# Mutational analysis of a minibinder against a Ferrovibrio STAS/SEC14 domain-containing protein

The starting design was a helical minibinder of 91 residues that lay with its first helix across a largely hydrophobic face of the target, a STAS/SEC14 domain-containing protein from Ferrovibrio. All structures and outcomes reported here were predicted rather than measured, and real binding may differ.

Target sequence: MSDVVAETQRFRQGDRIDFVDIRVRDGLLIIEIAGAPDTAKVLDGMRAGYEAGWILTDMPTLVDVSGFQGKIDWAAIKRVSELAAWGGKAQPSRVAYISPDYFFSFVIKAVSILFPRALHRMFSDRRAALVWLQAPQPH

Starting binder sequence: SEKLSEEQEKEAKKDIIKLNIHQLAMKLKREAKSLYESGKYEKIEAALEELKSMMKEINIDVPFPKSARSEDIAEAIKELVPKILKAVLAN

Along helix 1, binder residues A12, I16 and L19 covered a surface formed by target I72, W74, F104, V107, A110 and I113. Polar side chains flanked this strip. Binder D15 formed a salt bridge with target K109, which also lay near the like-charged binder K18. Binder N20 hydrogen-bonded to the backbone of a target loop at I72, and binder Q23 did so at F68 and G70. Helix 2 contributed a salt bridge from E50 to target K71, while L85, V88 and L89 of helix 3 rested against the patch formed by target F103 and F106. Each variant was made from, and compared with, the best design so far, termed the reference.

1. The N20W variant was a far poorer predicted binder than the starting design. The asparagine had lain against target K71 and hydrogen-bonded to the backbone of I72, whereas with tryptophan the binder could not be placed reliably. A bulky indole was probably unable to reproduce the bond that the small amide made with this loop.

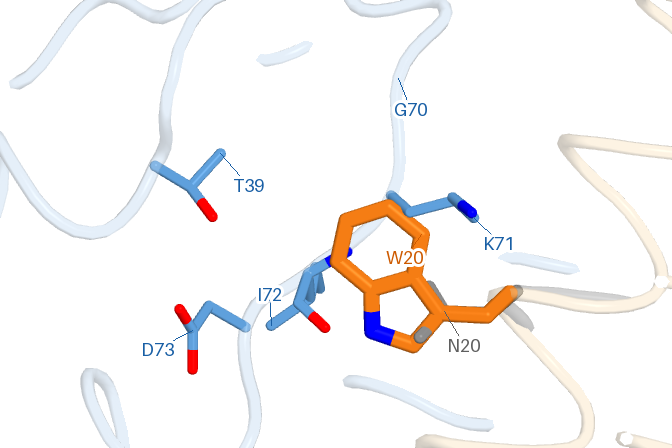
N20W laid onto the earlier pose, with the old side chain in gray, the new one in orange and target T39, G70, K71, I72 and D73 in blue. Dashes in these pictures mark polar contacts in a single prediction; the text counts only contacts that most of the models share.

2. N20V, at the same position, was predicted to be strongly deleterious and again left the binding mode uncertain. Valine is close to asparagine in size, but its side chain cannot bond to the backbone of target I72. Together, the two variants suggested that the missing amide mattered more than bulk alone.

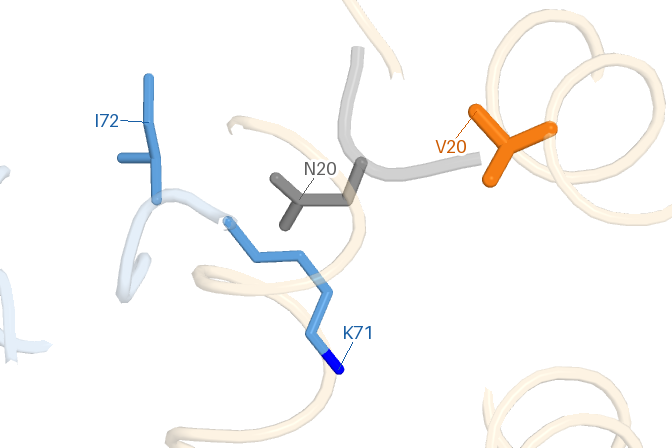
N20V laid onto the earlier pose, beside target K71 and I72.

3. The helix 3 mutation L89M was predicted to be neutral. Methionine covered target F103 and F106 as leucine had, consistent with one aliphatic side chain substituting for another. Elsewhere, target K109 lost both its salt bridge with binder D15 and its proximity to binder K18. The starting design remained the reference.

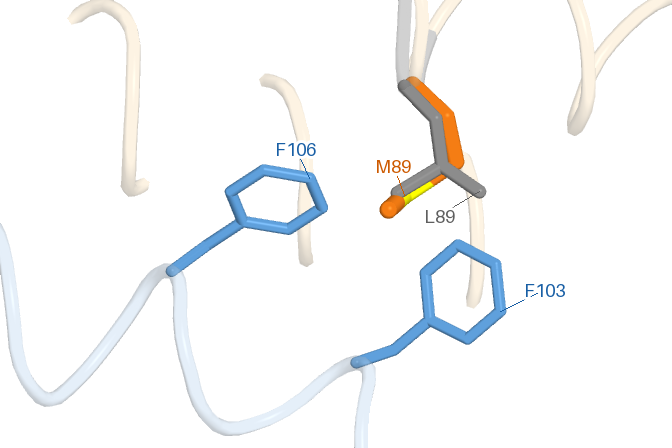
L89M with target F103 and F106.

4. With R30Q, further along helix 1, the modelled interface neither improved nor deteriorated. The arginine had only grazed target Q69 and the glutamine made no lasting contact, so there was apparently little to lose at this peripheral site.

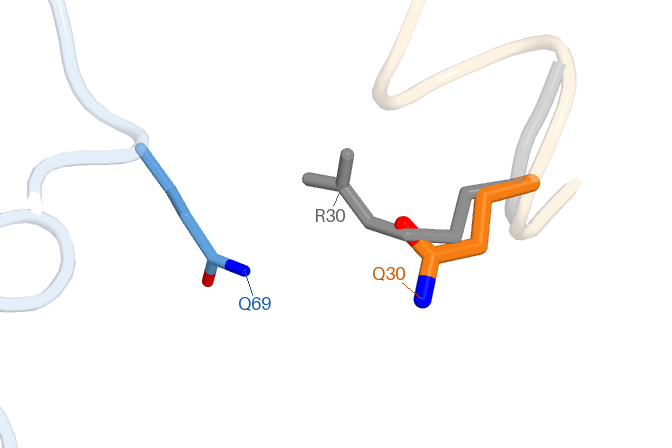
R30Q and target Q69.

5. Q8V, near the start of helix 1, gave an equivalent predicted binder. Valine settled against target I113, which the glutamine had merely brushed, and binder I16 reached target V107. However, binder E11 lost contact with target I113 and binder D15 with target A110, while binder K18 no longer lay near target K109. The gains and losses may have cancelled.

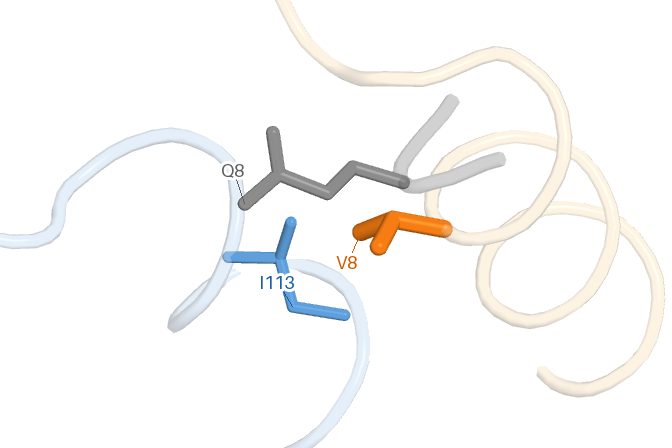
Q8V beside target I113.

6. The modelled interface improved with D15N in helix 1, and this variant became the reference. Asparagine kept the contacts with target F106, K109 and A110 but gave up the salt bridge, and the close approach of binder K18 to target K109 disappeared. A neutral amide is generally cheaper to bury beside nonpolar groups than a carboxylate, which may have outweighed the lost ion pair. Separating the lysines was unlikely to be the whole explanation, since that had also occurred in variants 3 and 5.

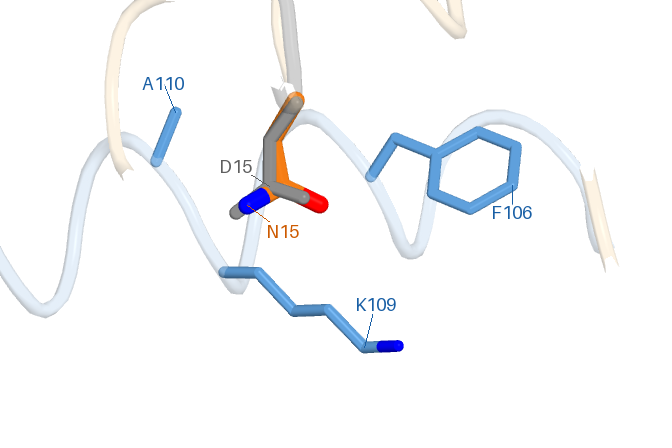
D15N among target F106, K109 and A110.

7. K18P, made on the new reference, caused the modelled interface to deteriorate severely. The lysine had leaned on target F106, but proline made no stable contact and the binder shifted its position. Binder A12, N15 and I16 parted from target L114, F106 and A110, respectively. Because proline lacks the backbone NH needed for helical hydrogen bonding, it probably distorted the helix that carried most of the interface.

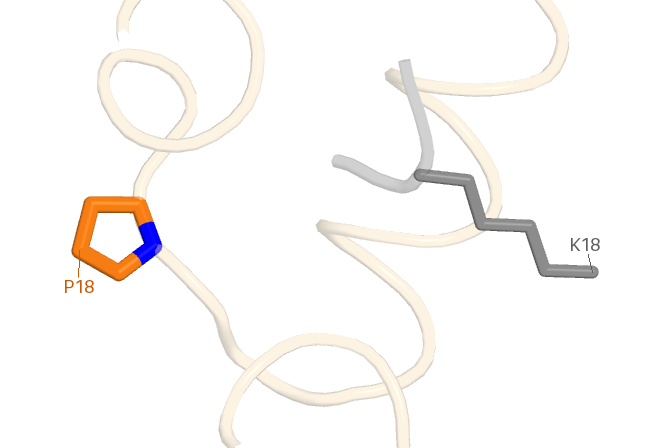
K18P, with the earlier binder laid onto the variant's pose and no target residue drawn.

8. E2F, in the binder's N-terminal loop, was predicted to be neutral. The glutamate had no persistent partner, and the phenylalanine only skimmed target S81 and R117. An aromatic ring on a presumably mobile terminus seemed to add little without a pocket to enter.

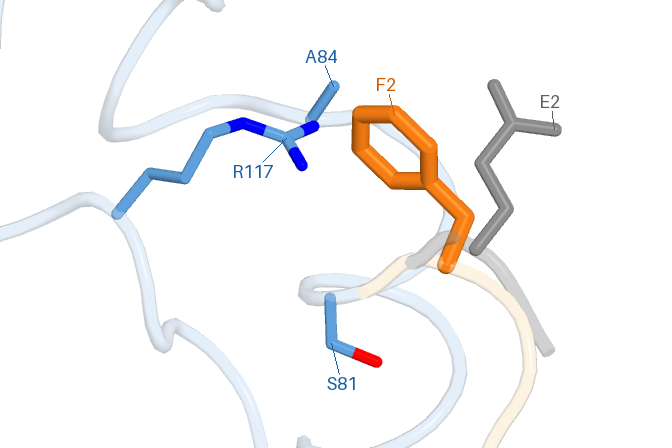
E2F with target S81, A84 and R117.

9. K13L in helix 1 produced a poorer predicted binder. Leucine lay against target W74 just as lysine had, and the variant even gained a salt bridge from binder E9 to target K78, along with contacts from binder L19 and H22 to target F103 and D101, respectively. The contacts therefore did not explain the decline, and lysine was retained.

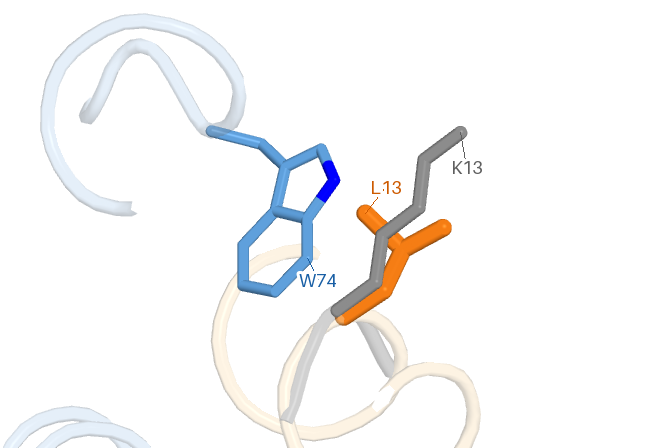
K13L beside target W74.

10. Predicted binding was essentially unchanged by E9N. The glutamate, early in helix 1, had rested against target W74 and K78, both of which the shorter asparagine scarcely reached. These contacts at the rim of the site thus appeared to contribute little.

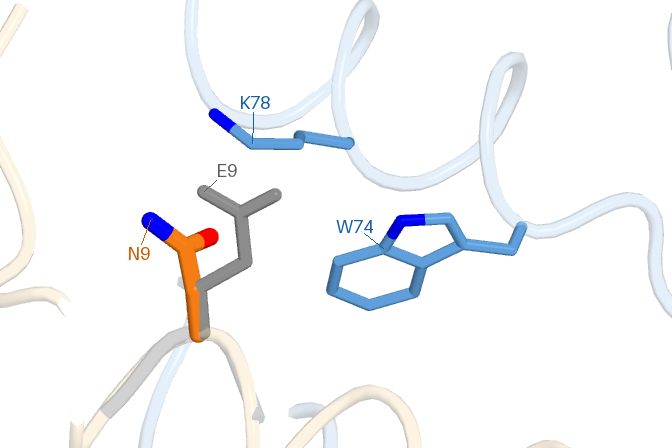
E9N with target W74 and K78.

11. The Q8E variant was neither a better nor a poorer predicted binder. In the current reference the glutamine sat against target I113, and the similarly shaped glutamate did the same. A salt bridge formed between binder E9 and target K78 without evident benefit, in keeping with the tolerance just seen at binder position 9.

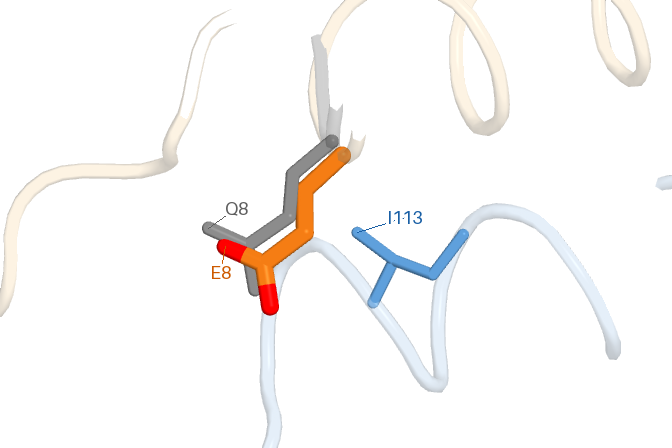
Q8E next to target I113.

12. Q23R in helix 1 was predicted to be deleterious. Arginine preserved the hydrogen bonds to the backbone of target F68 and G70 and added a salt bridge with D101, but it lay against F68 instead of G70 and F104. Target F103 also gained contact with binder L19 and lost it with binder L85. The longer, charged side chain may have fitted this recess less well than glutamine, at a cost that the new ion pair did not repay.

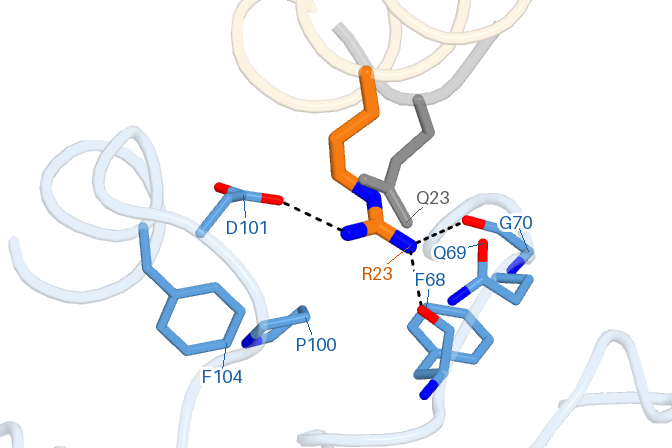
Q23R among target F68, Q69, G70, P100, D101 and F104.

13. L19F, in the middle of the helix 1 contact face, yielded a better predicted binder and was carried forward with D15N as the new reference. Phenylalanine retained the leucine's contacts with target I72, F104 and V107 and extended them to F68 and F103. The larger ring probably filled this aromatic pocket more completely. That gain apparently outweighed the loss of the contact between binder N15 and target A110, and of the hydrogen bond from binder Q23 to target F68.

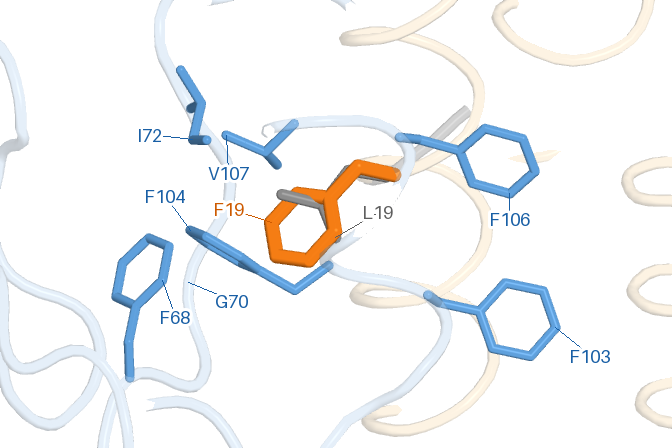
L19F with target F68, G70, I72, F103, F104, F106 and V107.

14. E11L in helix 1 left the modelled interface about as good as that of the double mutant. Leucine took over the glutamate's contact with target I113, while binder L89 lost one with target Y102. The methylene groups of glutamate may already have supplied what nonpolar surface this site could use.

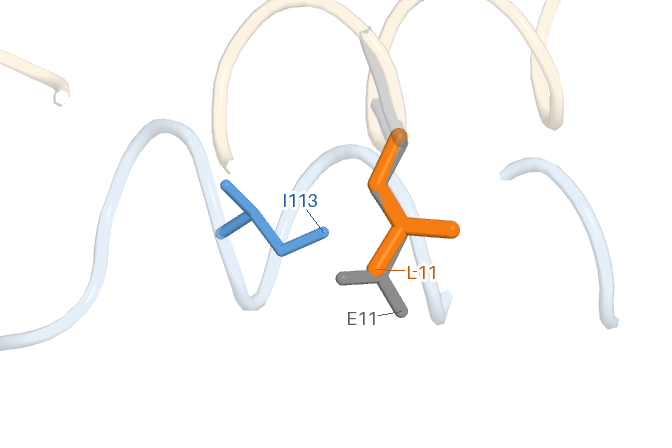
E11L beside target I113.

15. Removing a helix 3 side chain through L85G was predicted to be neutral. Glycine kept only a marginal contact with target F103, which the leucine had covered. Meanwhile, binder H22 reached target D101 and binder Q23 regained its hydrogen bond to the backbone of target F68. Either these gains compensated, or the leucine was dispensable because other binder residues, including F19, also met that ring.

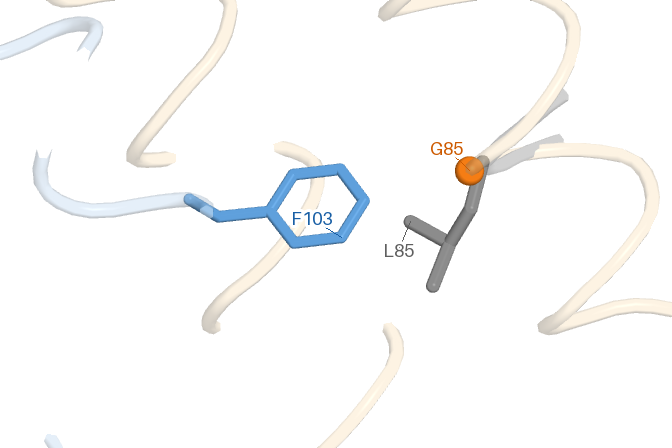
L85G and target F103.

16. The R30L variant was comparable to the reference as a predicted binder. The arginine's glancing contact with target Q69 vanished, and leucine found no regular partner. As with glutamine earlier, the position seemed too far from the target for its chemistry to matter.

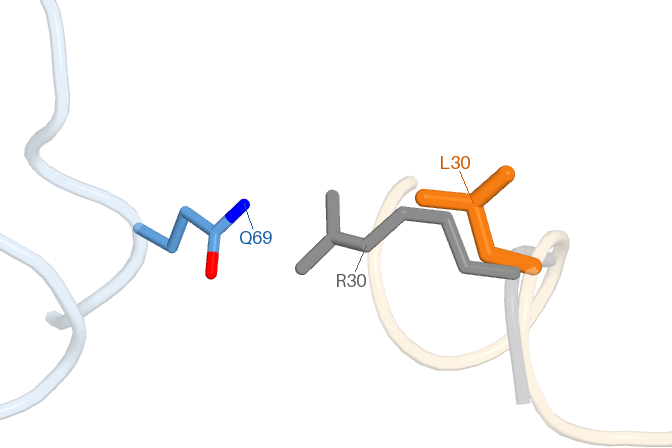
R30L with target Q69.

17. E11I made no appreciable difference to predicted binding, and the reference was kept. Isoleucine lay against target I113, as glutamate had, while binder A12 lost contact with target L114. Taken with E11L, this suggested that greater hydrophobicity at this position offered no net advantage.

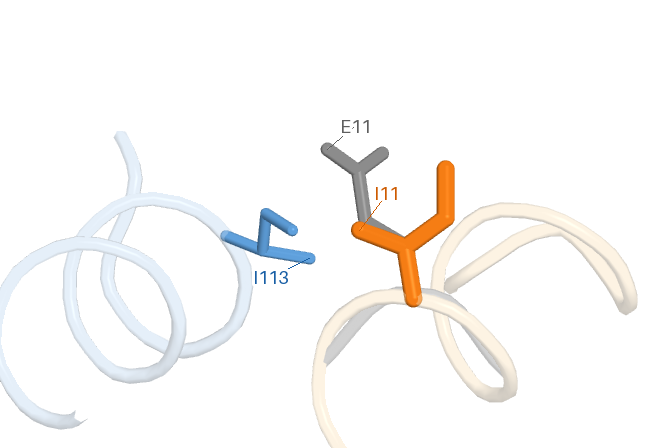
E11I next to target I113.

The best design overall combined D15N and L19F. It was a far better predicted binder than the starting design, and its interface was modelled with confidence.

Final binder sequence: SEKLSEEQEKEAKKNIIKFNIHQLAMKLKREAKSLYESGKYEKIEAALEELKSMMKEINIDVPFPKSARSEDIAEAIKELVPKILKAVLAN

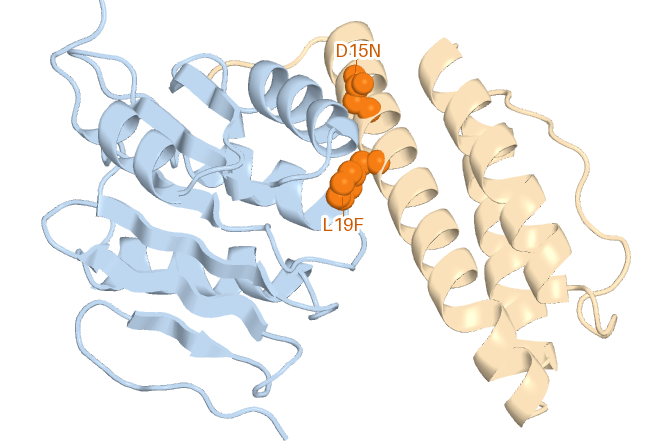
The final complex, with the target in pale blue, the binder in pale orange and the side chains introduced by D15N and L19F as orange spheres.

For this target, the predictions favored an unbroken helix presenting a hydrophobic strip edged by neutral amides. Binder A12 and I16 covered the region around target W74 and A110, although neither was mutated. Position 19 did better with phenylalanine than leucine in the pocket lined by target F68, I72, F103, F104 and V107. Around this strip, the preferred residues were asparagine at 15, beside target F106 and K109, and asparagine at 20 and glutamine at 23, both bonded to the backbone of the target loop. Lysine was preferred to leucine at 13, for reasons that remained unclear. Helix 3 added nonpolar cover over target F103 and F106, and tolerated methionine at 89 or glycine at 85.

The predictions argued most strongly against replacing binder N20 with a hydrophobic residue or placing proline within the contact helix, and less severely against arginine at 23. Added salt bridges brought no evident benefit, nor did the substitutions tried at peripheral binder positions 2, 8, 9, 11 and 30. What the predictions rewarded was a well-filled aromatic pocket, with uncharged polar side chains at its border.